The target is a DUF2795 domain-containing protein from Saccharothrix.

Target sequence: MPEPTVRDHLRDCLAEVAFPASRNTLLDAAIGHGDPTAVQALREIPKRDYADLSAVFAAVSAEDPGA

Starting antibody Fv, with VH and VL each numbered sequentially: VH: EVQLVQSGAEVKKPGASVKVSCKASGFKSKLPYAHWVRQRPGQGLEWIGWIDADVNYAMFDPKFQGKARITVDASISTAYLELSRLRSDDTAVYYCSRGYLKYWGQGTLVTVSS VL: AVVMTQTPLSLPVTLGQPASISCKSSQSLVFEDDFAFLNWFQQRPGQSPKRLIYLASRRDSGVPDRFSGSGSGTDFTLKISRVEAEDLGVYYCWQYQQDPHTFGQGTKLEIK

Here is the predicted structure of the unmutated complex.
Amino acid sequence: MPEPTVRDHLRDCLAEVAFPASRNTLLDAAIGHGDPTAVQALREIPKRDYADLSAVFAAVSAEDPGA
Amino acid sequence: EVQLVQSGAEVKKPGASVKVSCKASGFKSKLPYAHWVRQRPGQGLEWIGWIDADVNYAMFDPKFQGKARITVDASISTAYLELSRLRSDDTAVYYCSRGYLKYWGQGTLVTVSS
Amino acid sequence: AVVMTQTPLSLPVTLGQPASISCKSSQSLVFEDDFAFLNWFQQRPGQSPKRLIYLASRRDSGVPDRFSGSGSGTDFTLKISRVEAEDLGVYYCWQYQQDPHTFGQGTKLEIK
Repeated sequence: MPEPTVRDHLRDCLAEVAFPASRNTLLDAAIGHGDPTAVQALREIPKRDYADLSAVFAAVSAEDPGA
Repeated sequence: EVQLVQSGAEVKKPGASVKVSCKASGFKSKLPYAHWVRQRPGQGLEWIGWIDADVNYAMFDPKFQGKARITVDASISTAYLELSRLRSDDTAVYYCSRGYLKYWGQGTLVTVSS
Repeated sequence: AVVMTQTPLSLPVTLGQPASISCKSSQSLVFEDDFAFLNWFQQRPGQSPKRLIYLASRRDSGVPDRFSGSGSGTDFTLKISRVEAEDLGVYYCWQYQQDPHTFGQGTKLEIK
């Protein structure tokens, strides 16, 4: 799990995103919300499709819940 | 309605300091981040720096390093720009902005004259 | 720091005609072959700047579709398909791929 503050920013920015979603779709949403905390976190995750918000959280925390 | 409202114009002497405020209203959540931008008379936009208080991050353009300080008081949704050791060429309109410069304040004229 | 160079600095136009403004960066603004971290702004006389385009090509809500952004790498363009009187002012590009973030010098769009 990401740090609680980062997790809150991601949840807020990605609430309207339709999953599965590409990393670029997630970044677009975060930049559209103007949320630099979410943007920084999303820039660091692998460029791939994410099945849901939990997958995004796992990638941000560098833990892989799909493993 | 989303608004950024800045404090009023300031007149200062060289060597003084100034603190400009930028109050946010109409946003859904606390806003721990802000950018500041300068525009000198007849000149273009100059990015000063930005802060994200939630992760203790701040960055400034090198020309403002040590001259500018940016802070946020999230309890009142207000960001501040403090400029020290003012010189006449610091005379400018100072804008606050949020959301990767999506939202802008009305600007605050700071005049530095002897 | 990334240097942003706009051309032209002054662009005289006739209302109803297209306009094109160039912004070149000294380093690539592209993140992992997809995103370009570049925004375009309009500043009408006596007003605060207004964001028109983010991520090089995304229009903000409420921005007329006569405005379009394009480009990749280091070369970016803002186009206005038909200039209207309300479009007069100064246009700026701004990069946020790297700290410090930097503006272009501005392009003044004015009536011929």

Every structure and binding outcome here comes from computation, not measurement.

## Candidate 1

Q: VH G99 grazes target G34, and VL Y54 lies against target I31 and G32. True or false: G to I at VH position 99, with Y to V at VL position 54, strengthens binding?

A: False; predicted binding is far weaker, so the starting antibody remains the working design. No reliable complex emerges, but valine may be too short to cover I31 as the ring does.

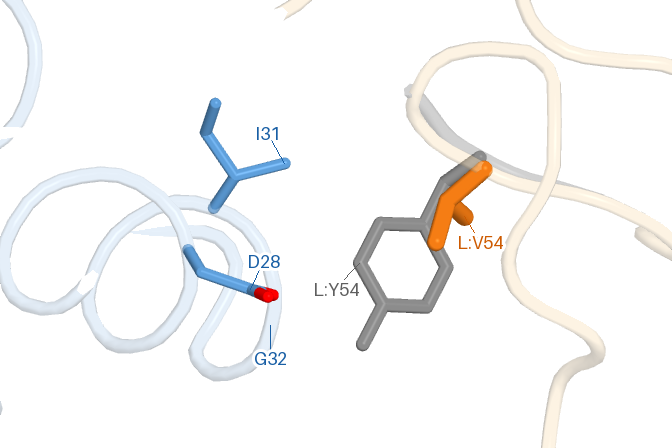
VL Y54 to V, overlaid on the earlier pose near target I31 and G32, with the old side chain gray, the new orange and target residues blue. Only one of the repeated predictions is pictured each time, with dashes for its possible hydrogen bonds; only those that persist from model to model count as bonds in the text.

## Candidate 2

Q: VL F31 rests on target R23, L27 and R43, and VL Q97 hydrogen-bonds to that R43. Would you expect F to I at VL position 31, with Q to V at 97, to destabilise the complex?

A: Yes, severely, according to the prediction, which finds no convincing pose. Valine's side chain cannot hydrogen-bond, and isoleucine offers no flat face, so either edit could loosen the hold on R43.

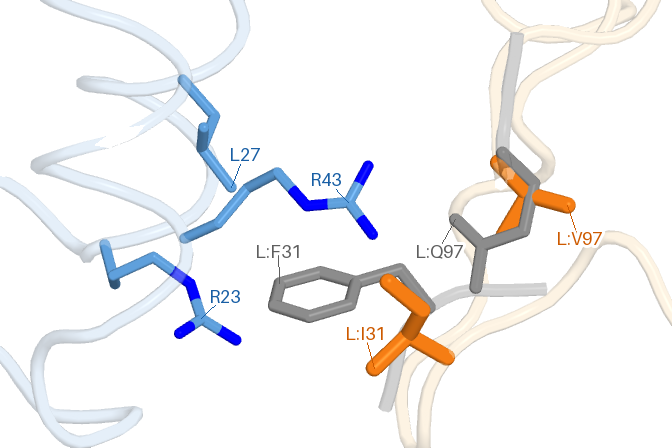
VL F31 to I and Q97 to V, overlaid near target R23, L27 and R43.

## Candidate 3

Q: VH Y33 covers target D35 and P36, while VL R58 forms a salt bridge with target D28. Give me a call on Y to F at VH position 33 plus R to N at VL position 58: keep, cut, or indifferent?

A: Cut; modelled binding is much worse, and the new contacts are uncertain. Neutral asparagine cannot preserve the charge pairing with D28, which plausibly contributes.

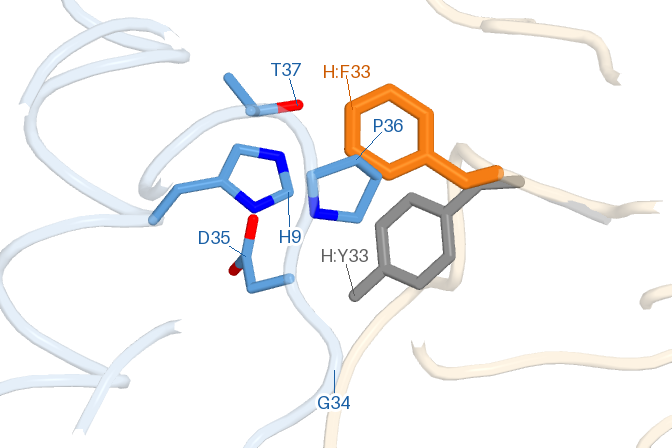
VH Y33 to F, overlaid near target D35 and P36.

## Candidate 4

Q: VH G99 skims target G34. VL F35 meets target N24, L27 and D28, and VL F37 meets target I31 and R43, which VL Y96 only brushes. Does G to T at VH position 99, with F to Y at VL position 35, F to H at 37 and Y to N at 96, reduce affinity?

A: Yes, predicted affinity falls sharply. Polar histidine may suit the hydrophobic I31 poorly, though without a dependable structure the cause stays open.

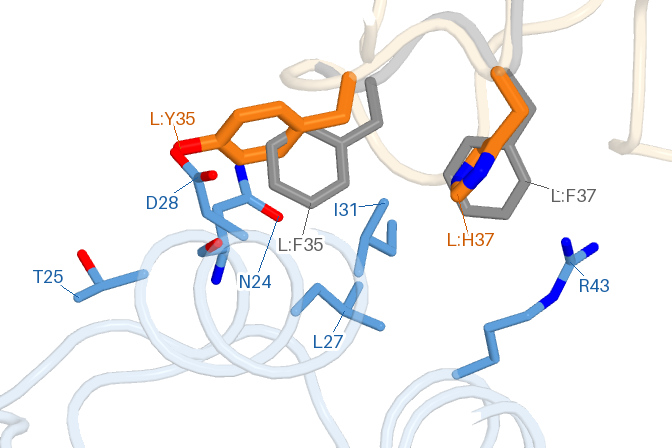
VL F35 to Y and F37 to H, overlaid near target N24, D28, I31 and R43.

## Candidate 5

Q: VH W50 sits on target P36, and VL F31 on target R23, L27 and R43. VL D33 has no lasting contact, and VL Y96 grazes target I31 and R43. True or false: W to Y at VH position 50, with F to Y at VL position 31, D to N at 33 and Y to L at 96, strengthens binding?

A: False; computed binding is much weaker, with no settled pose. The aromatic swaps look mild, but a smaller ring over P36 or an added hydroxyl near L27 might spoil the fit.

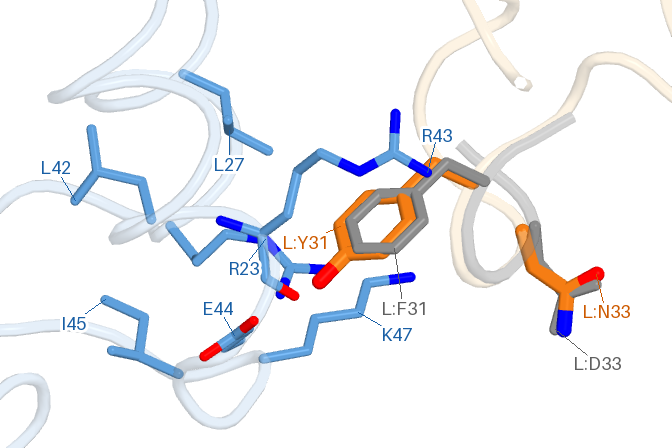
VL F31 to Y and D33 to N, overlaid near target R23, L27, R43 and K47.

## Candidate 6

Q: VH Y33 contacts target D35 and P36, and VL Y96 just reaches target I31 and R43. Would you expect Y to F at VH position 33, with Y to V at VL position 96, to destabilise the complex?

A: Yes, the complex is predicted to be less stable, and its geometry is unclear. VL Y96 may support neighbouring loops, since its faint target contacts explain little.

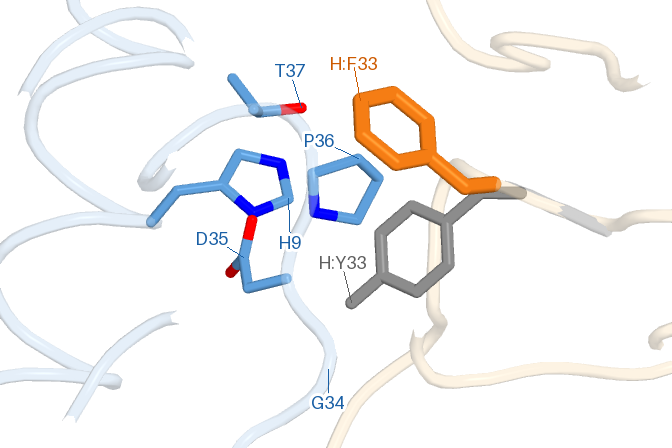
VH Y33 to F, overlaid near target H9, D35 and P36.

## Candidate 7

Q: VH Y33 touches target D35 and P36, and VL F35 touches target N24, L27 and D28. VH G99 grazes target G34, as VL Y96 does target I31 and R43. Take Y to F at VH position 33 and G to N at 99, with F to P at VL position 35 and Y to R at 96: keep, cut, or indifferent?

A: Cut; predicted binding worsens, and the binder cannot be placed reliably. Proline removes an aromatic face and restricts the backbone, while arginine might repel target R43.

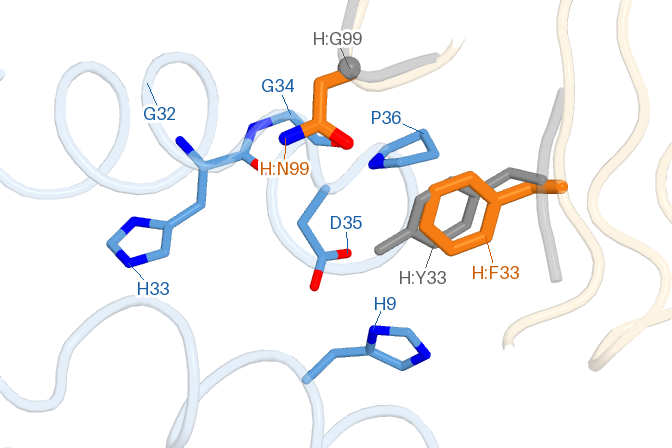
VH Y33 to F and G99 to N, overlaid near target G34, D35 and P36.

## Candidate 8

Q: VH D52 hydrogen-bonds to target T37, and VH Y100 nestles among target I31, G34, P36 and V39. Does D to W at VH position 52, with Y to A at 100, reduce affinity?

A: Yes, expected affinity drops steeply, leaving no trustworthy pose. Alanine probably leaves that hydrophobic patch uncovered, and tryptophan may crowd a site suited to a small polar group.

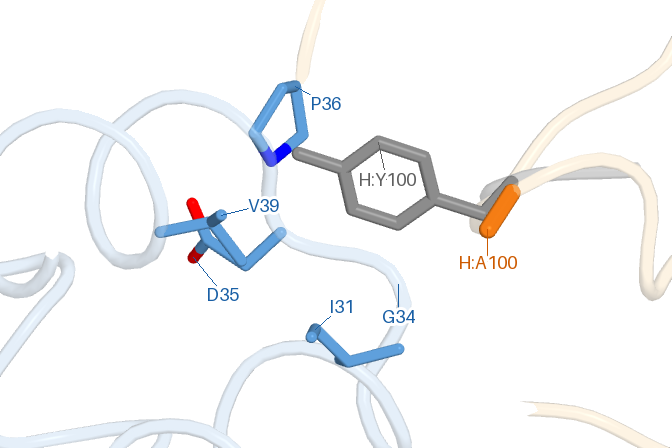
VH Y100 to A, overlaid near target I31, G34, P36 and V39.

## Candidate 9

Q: VL D34 hydrogen-bonds to target N24 and pairs with target K47, while VL F37 leans on target I31 and R43. True or false: D to G at VL position 34, with F to Y at 37, strengthens binding?

A: False; modelled binding is far weaker, and the arrangement is unresolved. Glycine gives up the salt bridge and may loosen the loop, while the new hydroxyl may lack room.

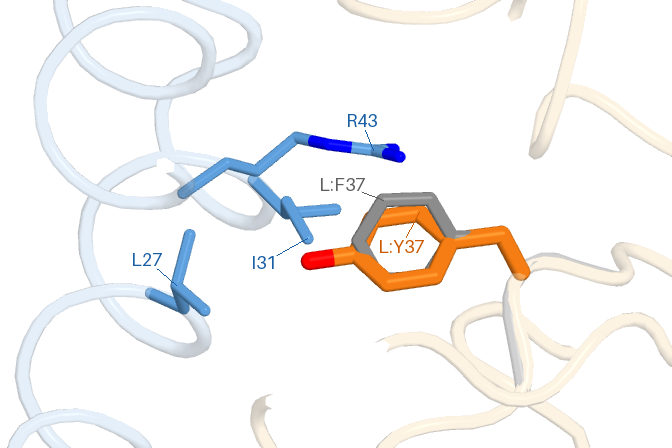
VL F37 to Y, overlaid near target L27, I31 and R43.

## Candidate 10

Q: VH Y33 meets target D35 and P36, and VH Y100 meets target I31, G34, P36 and V39. VL F35 covers target N24, L27 and D28, while VL L38 has no consistent contact. Would you expect Y to F at VH position 33 and Y to W at 100, with F to Y at VL position 35 and L to V at 38, to destabilise the complex?

A: Yes, a large loss of stability is predicted, with no credible pose to inspect. Tryptophan may be too bulky for its patch, or valine may disturb the packing within VL.

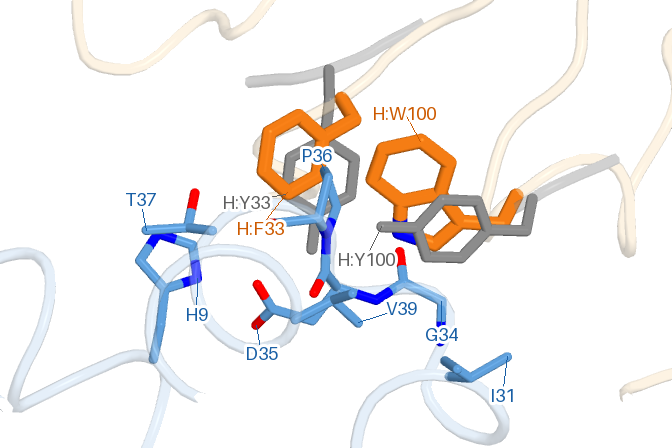
VH Y100 to W and Y33 to F, overlaid near target I31, D35, P36 and V39.

## Candidate 11

Q: VH Y33 lies on target D35 and P36, VH Y100 on target I31, G34, P36 and V39, and VH K102 brushes target G32. VL D34 engages target N24 and K47. What is your call on Y to R at VH position 33, Y to V at 100 and K to L at 102, with D to G at VL position 34: keep, cut, or indifferent?

A: Cut; computed binding is far worse. The new contacts are unknown, but losing the rings around P36 and the charge opposite K47 could account for it.

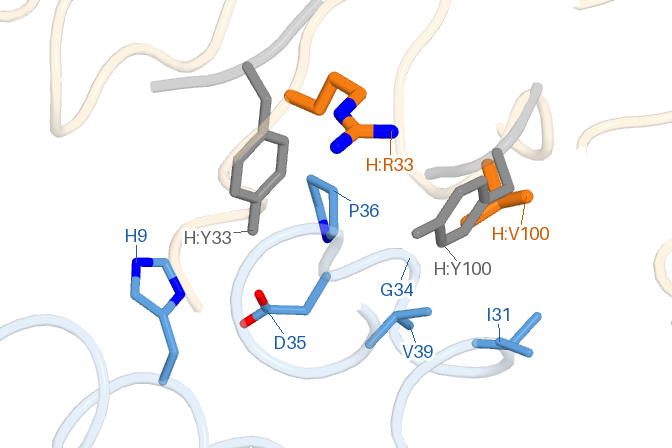
VH Y33 to R and Y100 to V, overlaid near target I31, D35 and P36.

## Candidate 12

Q: VH L31 has no lasting contact. VH Y33 touches target D35 and P36, VH Y100 touches target I31, G34, P36 and V39, and VL F35 touches target N24, L27 and D28. Does L to E at VH position 31 and Y to F at both 33 and 100, with F to Y at VL position 35, reduce affinity?

A: No, predicted affinity rises greatly, and all four edits enter the working design. The rings keep their partners, with VH F33 adding target H9 and VH F100 adding target D35. VL Y35 reaches target I31 and hydrogen-bonds to target D28 and the N24 backbone. VH E31 makes no steady contact. Some packing is lost, between VL F31, D34 and F37 and target R23, N24 and R43, respectively.

A hydroxyl plausibly serves better beside polar N24 and D28 than near P36. Yet VH F33 and VL Y35 also appear together in candidate 10, so credit belongs to the combination.

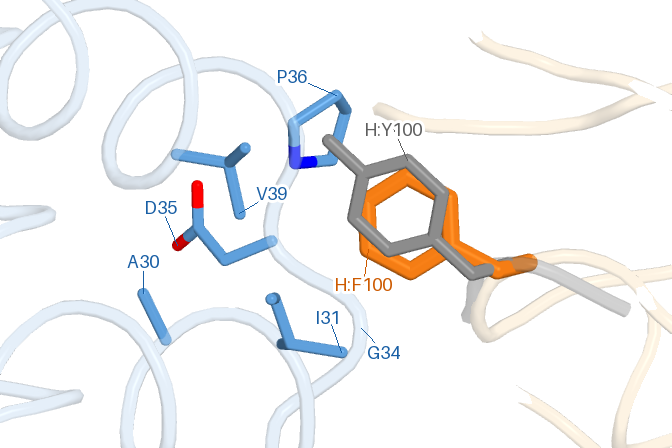
VH Y100 to F beside target I31, G34, D35, P36 and V39.

## Candidate 13

Q: VH D54 hydrogen-bonds to target H9, and VL E32 forms a salt bridge with target R23. True or false: D to K at VH position 54, with E to D at VL position 32, strengthens binding?

A: True; predicted binding improves, and both edits carry forward. VH K54 lies along target D8 and H9 and forms a salt bridge with target D12, while VL D32 pairs with target R23 and K47. VH D52 switches its hydrogen bond from target T37 to H9, VH S29 bonds to target H33, VH V55 meets target T5, and VH W50 leaves target P36. A positive charge probably suits the acidic D8 and D12 better, though neither edit is tested alone.

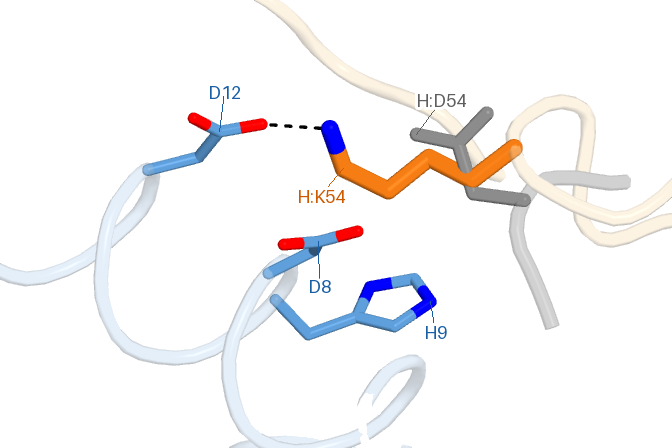
VH D54 to K beside target D8, H9 and D12, with the old binder overlaid on the new pose.

## Candidate 14

Q: VH A34 has no regular target contact, and VH G99 only skims target G34. Would you expect A to M at VH position 34, with G to V at 99, to destabilise the complex?

A: No, the modelled complex is more stable, and the working design takes both edits. VH V99 settles against target H33 and G34, perhaps filling a gap. VH M34 gains no steady contact, so any contribution is probably indirect. Isoleucine, threonine and asparagine at VH 99 appear in poorer candidates, but with different companion edits and an earlier background, so valine is not shown to be uniquely suitable.

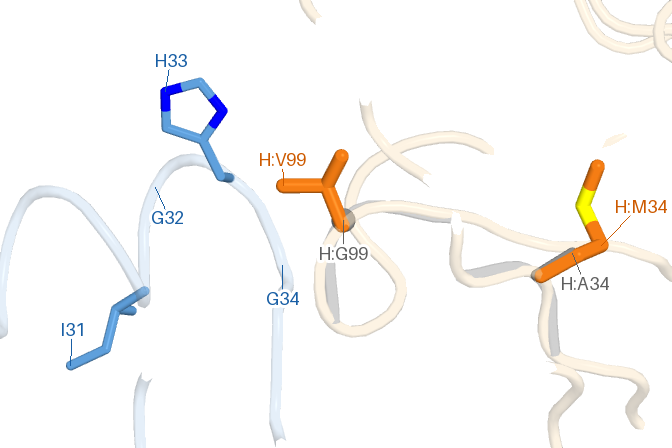
VH G99 to V and A34 to M, with target H33 and G34.

## Candidate 15

Q: VH W50 again touches target P36, and VH K54 engages target D8, H9 and D12. VL F31 covers target R23, L27 and R43, and VL L55 meets target I31. Consider W to L at VH position 50 and K to T at 54, with F to Q at VL position 31 and L to S at 55: keep, cut, or indifferent?

A: Cut; predicted binding is far worse. VH L50 loses P36, and VH T54 merely grazes H9. VL Q31 trades its packing for a hydrogen bond to the R43 backbone, and VL S55 scarcely reaches target D28 and I31.

Elsewhere, VH D52 and V55 lose target H9 and T5, VL Y35 loses its bond to the target N24 backbone, and VH E31 nears the like-charged target D35. VL D34 gains packing against target K47, but the lost hydrophobic contact and D12 salt bridge probably outweigh the gains.

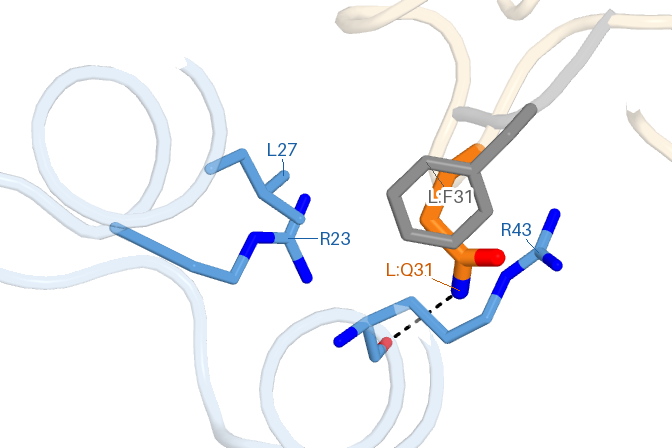
VL F31 to Q beside target R23, L27 and R43.

## What the target wants

The best design is candidate 14, which carries the edits of candidates 12 to 14 and is predicted to bind far better than the start.

Final sequence: VH: EVQLVQSGAEVKKPGASVKVSCKASGFKSKEPFMHWVRQRPGQGLEWIGWIDAKVNYAMFDPKFQGKARITVDASISTAYLELSRLRSDDTAVYYCSRVFLKYWGQGTLVTVSS VL: AVVMTQTPLSLPVTLGQPASISCKSSQSLVFDDDYAFLNWFQQRPGQSPKRLIYLASRRDSGVPDRFSGSGSGTDFTLKISRVEAEDLGVYYCWQYQQDPHTFGQGTKLEIK

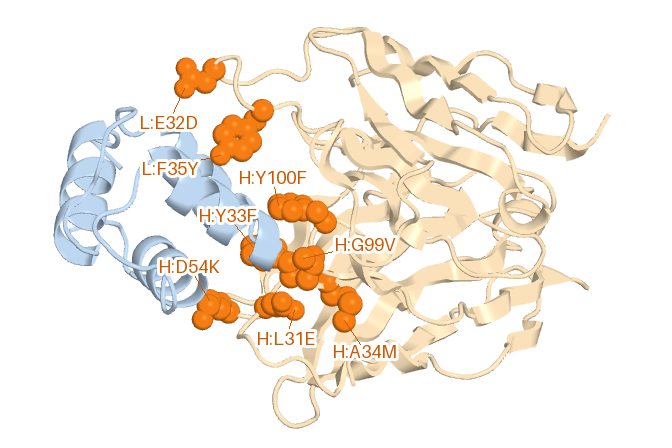
The final complex, with the target pale blue, the binder pale orange and side chains that differ from the start as orange spheres.

Because edits always come in groups, preferences at single positions are inferences. The predictions favor hydrophobic cover over target L27, I31, P36 and V39: phenylalanine at VH 33, VH 100, VL 31 and VL 37, tryptophan at VH 50 and leucine at VL 55. Valine at VH 99, accompanied by methionine at VH 34, extends that cover to target H33 and G34.

Around this patch, they favor complementary charges: VH K54 opposite target D12, VL R58 opposite target D28, and VL D32 and D34 opposite target R23 and K47. Hydrogen bonds join VL Y35 to target N24 and D28, VH D52 to target H9, and VL Q97 to target R43.

The predictions argue against shrinking or enlarging the ring at VH 100, replacing VH W50 or VL F31, F37 or Y96, and removing the charges that form the salt bridges.